# Side-chain choices in an antibody against a cupin domain

The surface that this antibody covers is made of β-strands and neighbouring loops, with hydrophobic side chains lying among charged and polar ones. It belongs to a cupin domain-containing protein from Campylobacterales, and the sequence shown may be one domain of that protein. All structures and binding effects described here are computed; none is measured.

Target sequence: MNIFENLNIPKVGENFEALYEKDGILIERIISSDTPDIKEYSQPYDEWLVLLKGEATLEINHEMILLEVGDTKLIKKDTPHKVISTKKGTIWLCIHLKNR

Starting antibody Fv: VH: QVQLKQSGPGLVQPSQSLSITCTVSGFSSTGGGVHWVRQSPGKGLEWLGVIWSDDDKHYNTPFTSRLSINKDNSKSQVFFKMNSLQSNDTAIYYCARGPDAGDRGFQYWGQGTLVTVSA VL: DILLTQSPVILSVSPGERVSFSCRASQSIVVVLHWYQQRTNGSPRLLIKYAKKSVDGIPSRFSGSGSGTDFTLSINSVESEDIADYYCQQSFKYPFTFGAGTKLELK

Co-folded model of the target and the binder:
Amino acid sequence: MNIFENLNIPKVGENFEALYEKDGILIERIISSDTPDIKEYSQPYDEWLVLLKGEATLEINHEMILLEVGDTKLIKKDTPHKVISTKKGTIWLCIHLKNR
Amino acid sequence: QVQLKQSGPGLVQPSQSLSITCTVSGFSSTGGGVHWVRQSPGKGLEWLGVIWSDDDKHYNTPFTSRLSINKDNSKSQVFFKMNSLQSNDTAIYYCARGPDAGDRGFQYWGQGTLVTVSA
Amino acid sequence: DILLTQSPVILSVSPGERVSFSCRASQSIVVVLHWYQQRTNGSPRLLIKYAKKSVDGIPSRFSGSGSGTDFTLSINSVESEDIADYYCQQSFKYPFTFGAGTKLELK
């Protein structure tokens, strides 16, 4: 499976695809449109992400964070965050650490 | 409906403190940040600071030494206090917020409090 | 601090005309730019958020566009009730800042 292949770029928002889920670990591929829904998320677990293609702007803990290819971010549990802007076809890899 | 109602004195002596209370009422939303903005003929609209729902705060740089924003969630109130007022602090002071948590567009505004700093 | 430069200072138009307000940021603010209307003796009223997103209760004649540093508010057919001052505001980076405003008046 190649993370850069078989992309389904949504017209609006993001597509989420589970790549692996076991023992409280969820690994997702996220594919963004150029029109994020700017919806607030807050998870009861830690989330680690890396931008693999494109570019994005996140709001985390009330701060704007620009992400380029190769940038990583740990979002601690119970931390409000939003996707503010994305380049069309932006690819994220996200790891949810639901066990702990 | 979310509504913001301001209370506090309108006339302040030089070097004294200004205190304004913003009461958020309506649907049981604890909301996102409550922002403070003032408007004067000389400086226009000027953002002063914010208190977020999780108590995180940010103040505009010139005000960091004399501005304090606090809240009491049980009363749905936000308190604005600014010390050492001078005549150039004469302005209309507003509290403002968005419609949901973290929304950065200020959809709701208080009625404004005209604050005059006498000579 | 991020400077927002609004132009022109005054717009004079006839009812029914299309009008556009310009706001330029001193550095990229992505899309985190909001537009407000303020009538005489009123509080600011949010018209457009995040550059182009609609706000409930705002007439459809108001629209916004732009990203990065260049932003536009448009009214596609001006009505007499639109006489007001118009402000842009960025909430991308602290401290948040407002433009100096554009006054809309009717001929």
């Amino acid at each position: 499976m190649n993370i850069f292949e078989n992309l389904n770029i949504p017209k609006v928002g993001e597509n989420f695809e589970a790549l692996y889920e076991k023992d409280g670990i969820l690994i997702e591929r996220i594919i963004s449109s150029d029109t994020p829904d700017i919806k607030e998320y807050s998870q009861p677990y830690d989330e680690w992400l890396v931008l693999l293609k494109g570019e994005a702007t996140l709001e985390i803990n009330h701060e704007m964070i620009l992400l380029e290819v190769g940038d990583t971010k740990l979002i601690k549990k119970d931390t409000p965050h939003k996707v503010i802007s994305t380049k069309k076809g932006t690819i994220w890899l996200c790891i949810h650490l639901k066990n702990r | 409906q979310v509504q913001l109602k301001q209370s506090g004195p309108g006339l302040v002596q030089p070097s004294q403190s200004l205190s304004i209370t913003c009461t958020v009422s309506g649907f049981s939303s604890t909301g996102g940040g409550v922002h403070w903005v003032r408007q004067s003929p000389g400086k226009g609209l000027e953002w002063l600071g914010v208190i977020w729902s999780d108590d995180d705060k940010h103040y505009n740089t010139p005000f960091t030494s004399r501005l304090s924003i606090n809240k009491d969630n049980s009363k749905s109130q936000v308190f604005f206090k600014m010390n050492s007022l001078q005549s150039n602090d004469t302005a209309i002071y507003y509290c403002a917020r968005g419609p949901d948590a973290g929304d950065r567009g200020f959809q709701y505004w208080g009625q404004g409090t005209l604050v005059t700093v006498s000579a | 601090d991020i400077l927002l430069t609004q132009s022109p200072v005054i717009l004079s138009v006839s009812p029914g005309e299309r009008v556009s307000f310009s706001c330029r940021a001193s550095q990229s603010i992505v899309v985190v730019l909001h537009w407000y209307q303020q009538r005489t003796n009123g509080s600011p009223r949010l018209l457009i958020k995040y550059a182009k997103k609609s706000v409930d209760g705002i007439p459809s004649r108001f629209s916004g566009s732009g990203s990065g540093t260049d932003f536009t508010l448009s009214i596609n057919s001006v009505e007499s009730e639109d006489i007001a001052d118009y402000y842009c505001q960025q909430s991308f980076k602290y401290p948040f800042t407002f433009g100096a405003g554009t006054k809309l008046e009717l001929k």

The prefixes H: and L: mark the antibody's heavy and light chains, and residues without a prefix belong to the target. Numbering runs sequentially along each chain, not by an antibody scheme.

At the start, H:Arg104 in CDR-H3 forms a salt bridge with Glu59, hydrogen-bonds to the His62 backbone and lies against Met64. The backbone of H:Gly102 hydrogen-bonds to Lys82. In CDR-H2, H:Trp52 rests against His62 and H:Asp54 hydrogen-bonds to it. On the light chain, L:Val32 meets Met64, L:Phe92 covers Met64 and Leu66, and L:Tyr50 and L:Lys53 meet Ile38.

## Step 1: H:Asp56Gln

H:Asp56Gln comes out ahead of the starting design in the prediction. The aspartate in CDR-H2 only grazes His62, whereas glutamine lies against it and hydrogen-bonds to Asn61. Glutamine is one carbon longer and its amide can both donate and accept hydrogen bonds, which probably suits this polar loop. The mutation is carried forward.

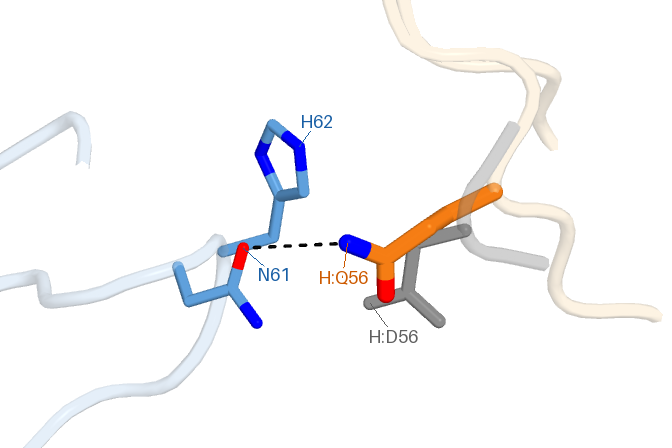
H:Asp56Gln beside Asn61 and His62, with the old side chain in gray, the new one in orange and target residues in blue. Only one of the repeated predictions is pictured each time, with dashes for its possible hydrogen bonds; some don't hold up in repeat predictions, and the text doesn't count them.

## Step 2: L:Lys53Arg

With L:Lys53Arg, the design comes out ahead of the best design so far in the prediction. In the current model, the lysine in CDR-L2 hydrogen-bonds to the Pro36 backbone and rests against Ile38. Arginine does the same, so the contacts alone do not explain the gain. Its flat guanidinium group may offer better hydrogen-bond geometry. The arginine is kept.

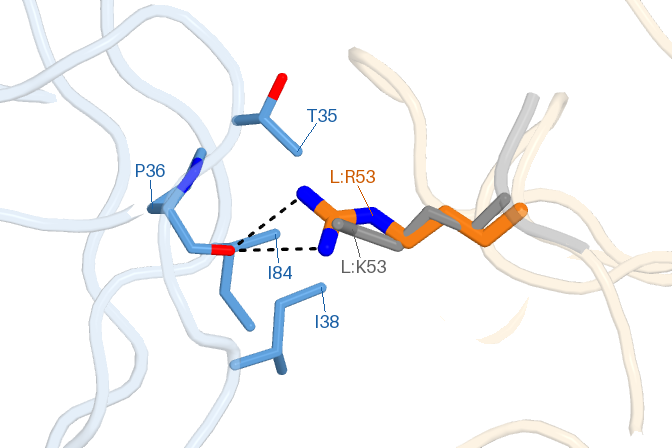
L:Lys53Arg with Thr35, Pro36, Ile38 and Ile84.

## Step 3: H:His58Tyr + H:Asp100Glu + H:Ala101Ser + L:Val31Ile

Together, these mutations come out ahead in the prediction. In CDR-H2, H:His58 only brushes Glu63, while tyrosine lies along it and forms a hydrogen bond, a natural pairing for a hydroxyl and a carboxylate. In CDR-L1, the larger L:Ile31 turns marginal contact with Ile84 and Ser85 into real packing.

The CDR-H3 changes show less. H:100 has no stable contact with either side chain, and H:101 goes from skimming Glu40 and Lys82 to skimming only Glu40. Elsewhere, L:Tyr94 stops packing against Glu63. The new tyrosine and isoleucine are plausible sources of the gain, but neither is tested alone. All four mutations are carried forward.

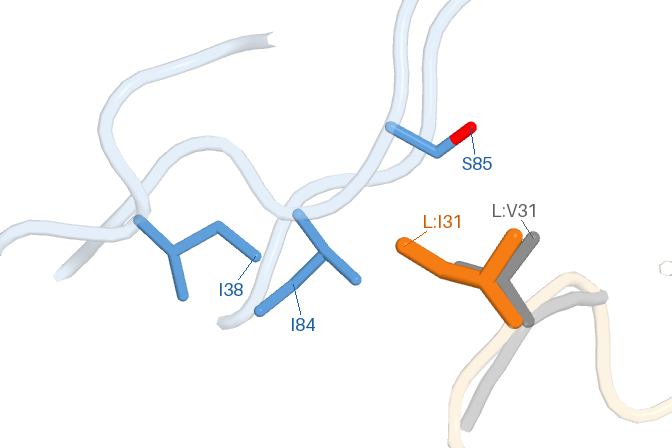
L:Val31Ile with Ile38, Ile84 and Ser85.

## Step 4: L:Val32Ile

L:Val32Ile comes out behind the best design so far in the prediction. Valine in CDR-L1 touches Met64, and isoleucine keeps that contact while also reaching Ile84. The contacts do not account for the loss, though the extra carbon may crowd a space that valine already fills. An added contact need not improve a design, and valine stays.

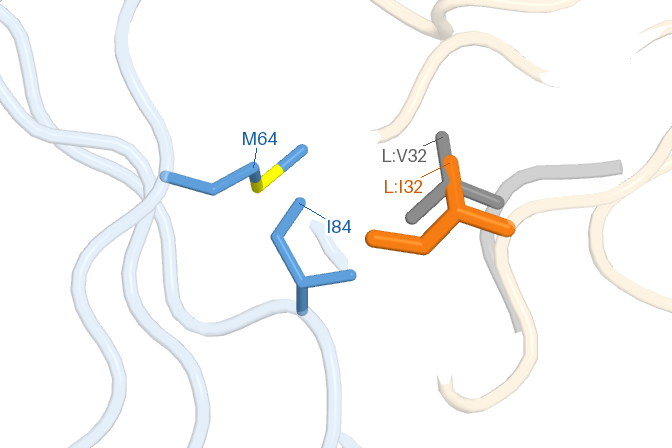
L:Val32Ile beside Met64 and Ile84.

## Step 5: H:Ser101Leu

The prediction puts H:Ser101Leu about level with the best design so far. Serine only skims Glu40, and leucine only skims Glu40 and Lys82. This CDR-H3 position seems to sit at the rim of the interface, where a hydrophobic side chain finds little to bury. Serine is retained.

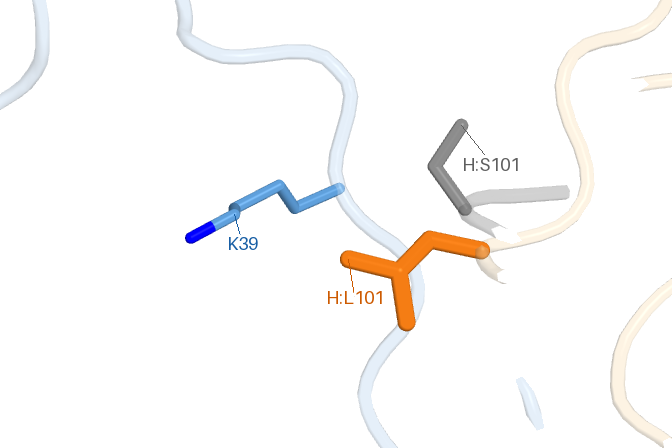
H:Ser101Leu with the target's Lys39.

## Step 6: L:Arg53Glu

Reversing the charge with L:Arg53Glu leaves the design behind in the prediction. The hydrogen bond to the Pro36 backbone disappears, and contact with Ile38 becomes faint. A backbone carbonyl needs a hydrogen-bond donor, which a charged glutamate cannot supply, and the shorter side chain probably covers less of Ile38. Arginine remains.

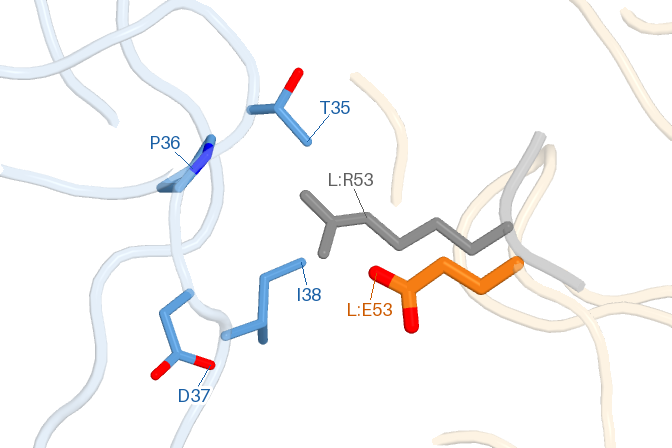
L:Arg53Glu beside Thr35, Pro36, Asp37 and Ile38.

## Step 7: L:Tyr50Lys

L:Tyr50Lys comes out far behind in the prediction. The tyrosine in CDR-L2 lies against Ile38, whereas lysine only grazes Ile38 and Ile84. The loss also spreads: L:Ile31 no longer packs against Ile84, and L:Arg53 loses its hold on both Pro36 and Ile38. This suggests that the rigid ring helps seat the neighbouring light-chain residues in a way that a flexible, charged chain cannot. Tyrosine stays.

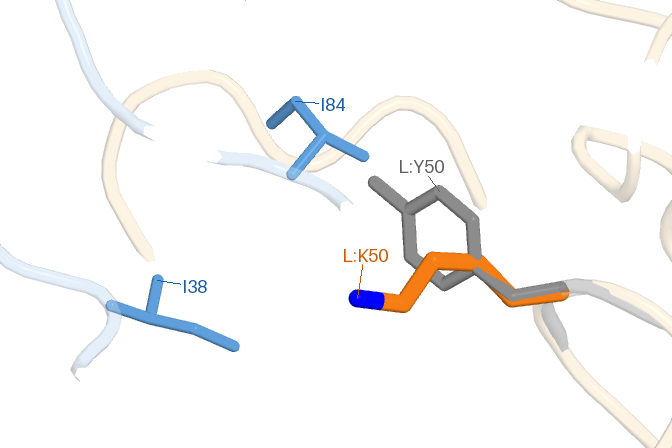
L:Tyr50Lys with Ile38 and Ile84, the old binder laid onto the new pose.

## Step 8: H:Asp54Phe

The design with H:Asp54Phe comes out behind in the prediction. Aspartate hydrogen-bonds to His62 and sits against it. Phenylalanine does neither and makes only glancing contact with Asp78, while H:Gln56 also loses its packing against His62. The bulky ring may disturb the fit of CDR-H2, although this step cannot separate that effect from the loss of aspartate's own contacts. The mutation is dropped.

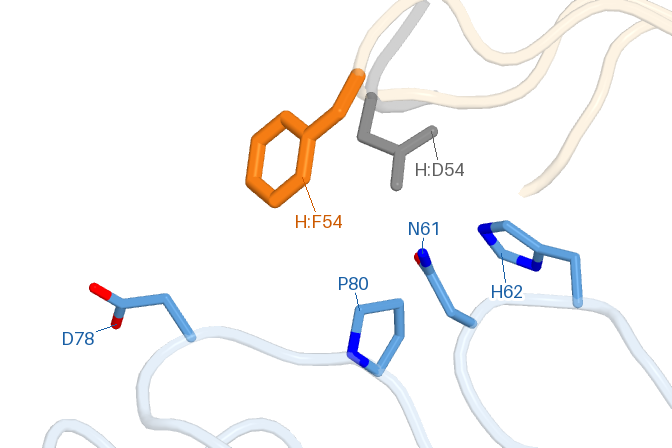
H:Asp54Phe with Asn61, His62, Asp78 and Pro80.

## Step 9: H:Tyr58Trp + H:Arg104Lys + L:Tyr50Arg + L:Phe92Leu

This combination comes out far behind in the prediction, and the binder shifts on the target. H:Trp58 touches His62 and Glu63 but lacks the tyrosine's hydrogen bond. H:Lys104 loses arginine's links to Glu59, His62 and Met64, and sits near the like charge of Lys82. L:Arg50 leaves Ile38 for Ile84, packing against it and hydrogen-bonding to its backbone. In CDR-L3, the smaller L:Leu92 keeps Met64 but no longer reaches Leu66.

In the shifted pose, H:Ser101 and the H:Gly102 backbone hydrogen-bond to Glu59, and H:Ser101 meets Lys82. However, H:Gln56 loses Asn61, L:Ile31 loses Ile84 and L:Arg53 loses Pro36. Trading a salt bridge for likely repulsion looks costly, but no single mutation can be blamed. None is kept.

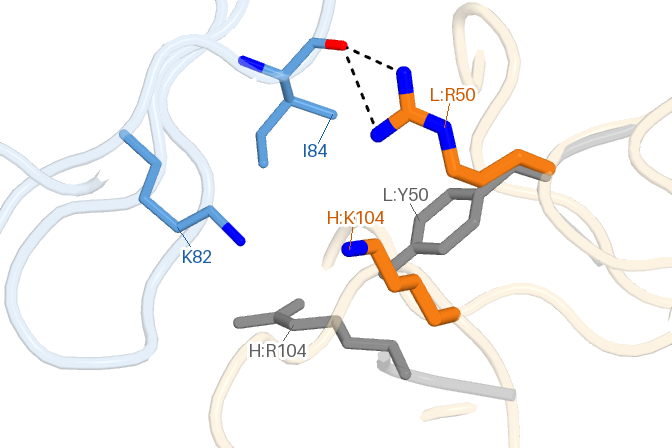
H:Arg104Lys and L:Tyr50Arg with Lys82 and Ile84, the old binder laid onto the new pose.

## Step 10: H:Trp52Thr + H:Gly102Glu + L:Val32Met + L:Arg53Leu

In the prediction, these mutations come out far behind, and the binder cannot be placed reliably, so only the old contacts can be interpreted. The changes remove the ring against His62, add a side chain where the backbone bonds to Lys82, lengthen the residue facing Met64 and remove the donor to Pro36. Any of these could contribute. The best design so far is unchanged.

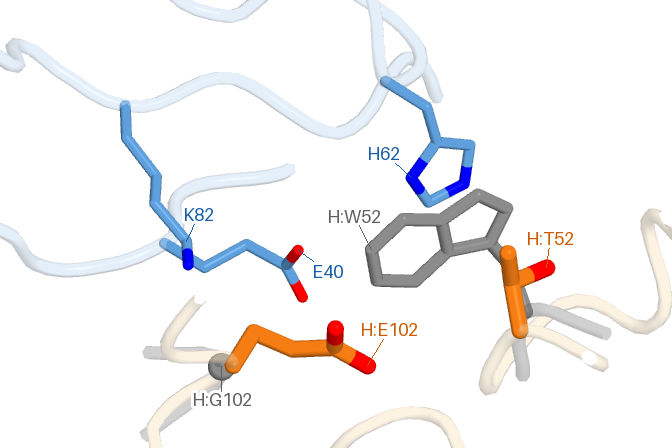
H:Gly102Glu and H:Trp52Thr with Glu40, His62 and Lys82.

## Step 11: H:Asp54Gly

H:Asp54Gly comes out roughly even in the prediction. Glycine has no lasting contact with the target, so the hydrogen bond and packing with His62 are given up at little apparent cost. This clarifies step 8: phenylalanine probably suffers more from its bulk than from the missing aspartate. With no gain from glycine, aspartate stays.

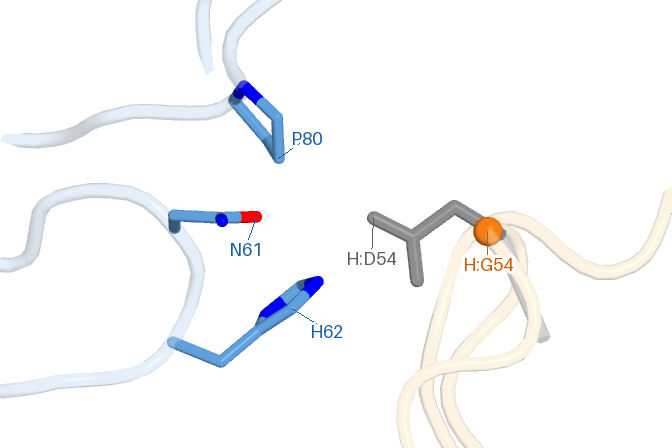
H:Asp54Gly beside Asn61, His62 and Pro80.

## Step 12: H:Asp54Phe + H:Tyr58Ala + L:Val30Glu + L:Phe92Gly

This set comes out far behind in the prediction, with no trustworthy model of the complex. It removes the aromatic side chains that meet Glu63, Met64 and Leu66, and puts a charge where L:Val30 brushes Thr57 and Ser85. It also includes H:Asp54Phe, which is unfavourable alone. The losses may add up, but their shares are unknown, and the set is discarded.

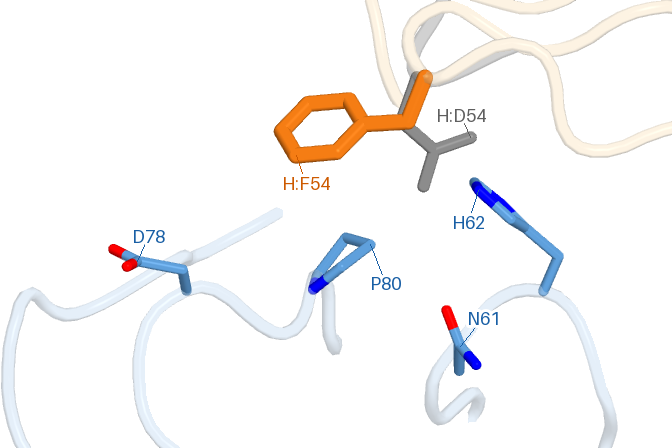
H:Asp54Phe with Asn61, His62, Asp78 and Pro80, the variant laid onto the earlier design's pose.

## Step 13: L:Val30Gly

On its own, L:Val30Gly comes out behind in the prediction. The valine in CDR-L1 only brushes Thr57 and Ser85, and glycine makes no stable contact. L:Phe92 also loses its packing against Leu66. Valine may therefore work indirectly, steadying its loop or supporting the phenylalanine. It is retained.

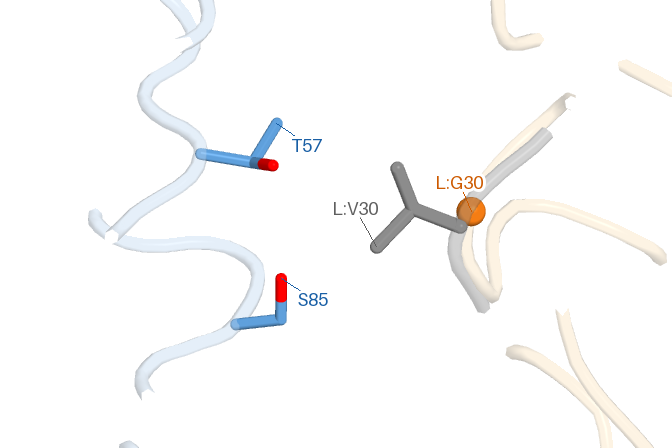
L:Val30Gly beside Thr57 and Ser85.

## Step 14: L:Arg53Trp

L:Arg53Trp puts the design behind in the prediction. Tryptophan keeps the contact with Ile38 and adds one with Thr35, but the hydrogen bond to the Pro36 backbone is gone. Taken with the glutamate result, this suggests that the position needs a long, flexible donor, perhaps with a positive charge, and that extra packing does not compensate. Arginine stays.

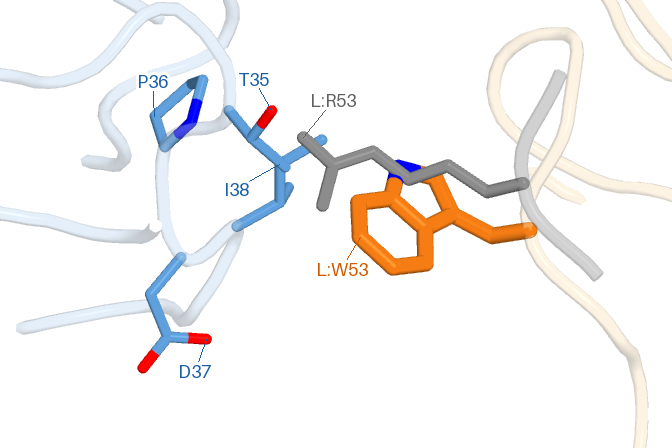
L:Arg53Trp beside Thr35, Pro36, Asp37 and Ile38.

## Step 15: H:Asp103Pro

With H:Asp103Pro, the design comes out far behind in the prediction. Aspartate only skims Ile38 and Lys82, and proline only skims Lys82, too small a difference to explain the result. Proline restricts the backbone and lacks an amide hydrogen, so it may strain CDR-H3 between H:Gly102 and H:Arg104, both of which bond to the target. The mutation is not kept.

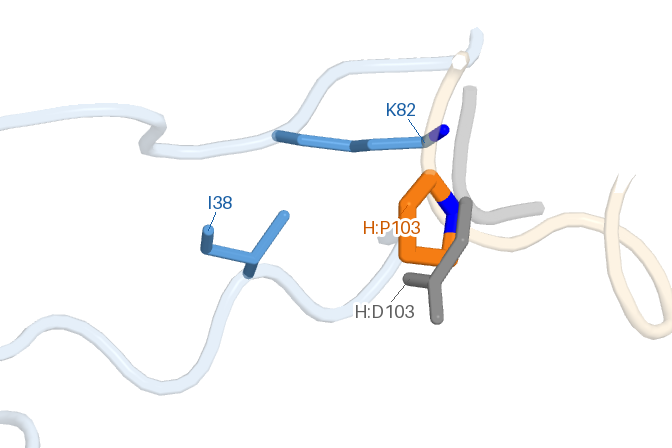
H:Asp103Pro with Ile38 and Lys82.

## Step 16: H:Trp52Asn + H:Gly102Lys + L:Val30Ser + L:Arg53Tyr

The prediction places this combination far behind, and the binder's position is too uncertain to assign new contacts. The mutations replace the ring against His62, the valine near Thr57 and Ser85, and the arginine that bonds to Pro36. They also add a positive charge at a position that approaches Lys82. As in step 10, H:Trp52 and H:Gly102 change together with other residues, so their individual importance is unresolved. None of these mutations is carried forward.

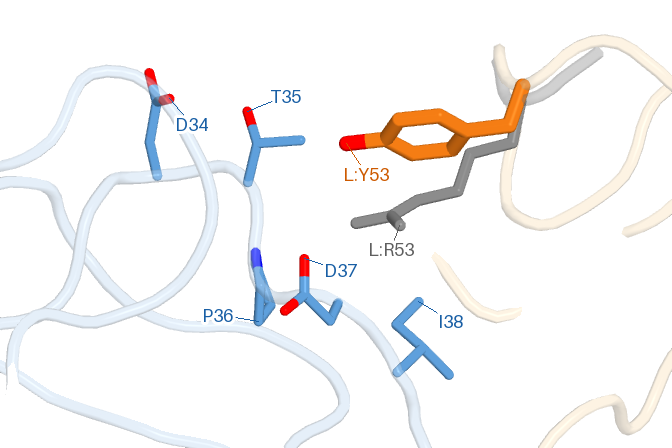
L:Arg53Tyr with Asp34, Thr35, Pro36, Asp37 and Ile38, the variant laid onto the earlier design's pose.

## The final design

The best design overall is the one from step 3, carrying H:Asp56Gln + H:His58Tyr + H:Asp100Glu + H:Ala101Ser + L:Val31Ile + L:Lys53Arg. It comes out far ahead of the start in the prediction, and its interface is modelled with confidence.

Final sequence: VH: QVQLKQSGPGLVQPSQSLSITCTVSGFSSTGGGVHWVRQSPGKGLEWLGVIWSDDQKYYNTPFTSRLSINKDNSKSQVFFKMNSLQSNDTAIYYCARGPESGDRGFQYWGQGTLVTVSA VL: DILLTQSPVILSVSPGERVSFSCRASQSIVIVLHWYQQRTNGSPRLLIKYAKRSVDGIPSRFSGSGSGTDFTLSINSVESEDIADYYCQQSFKYPFTFGAGTKLELK

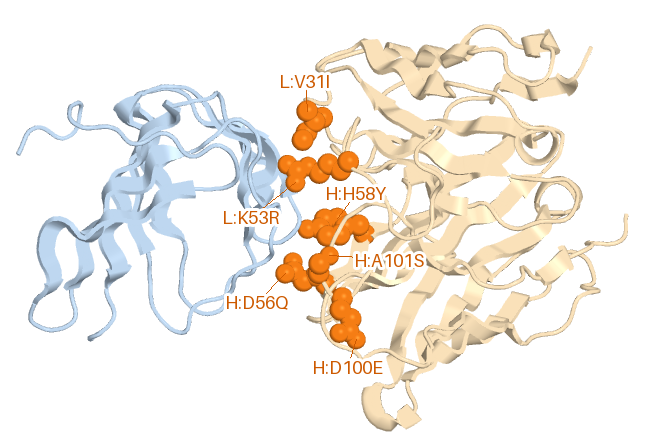
The final complex, with the target in pale blue, the binder in pale orange and the side chains that differ from the start as orange spheres.

## What this target wants from a binder

Around Glu59 to Glu63, the predictions favor polar groups with enough reach. Glutamine at H:56 meets Asn61, tyrosine at H:58 meets Glu63, and arginine at H:104 pairs with Glu59 and the His62 backbone. H:Trp52 lies against His62, L:Tyr94 hydrogen-bonds to its backbone, and the H:Gly102 backbone holds Lys82. Of these, only H:56 is tested in isolation.

Over the hydrophobic residues, the predictions favor a close fit: tyrosine at L:50 against Ile38, and valine rather than isoleucine at L:32 against Met64. Isoleucine at L:31 covers Ile84, and phenylalanine at L:92 covers Met64 and Leu66, apparently supported by valine at L:30. At L:53, arginine is the preferred partner for the Pro36 backbone and Ile38.

H:101 tolerates leucine and H:54 tolerates glycine, without predicted benefit. The predictions argue against a bulky ring at H:54, lysine at L:50, glutamate or tryptophan at L:53, glycine at L:30 and proline at H:103, and against replacing several interface anchors at once.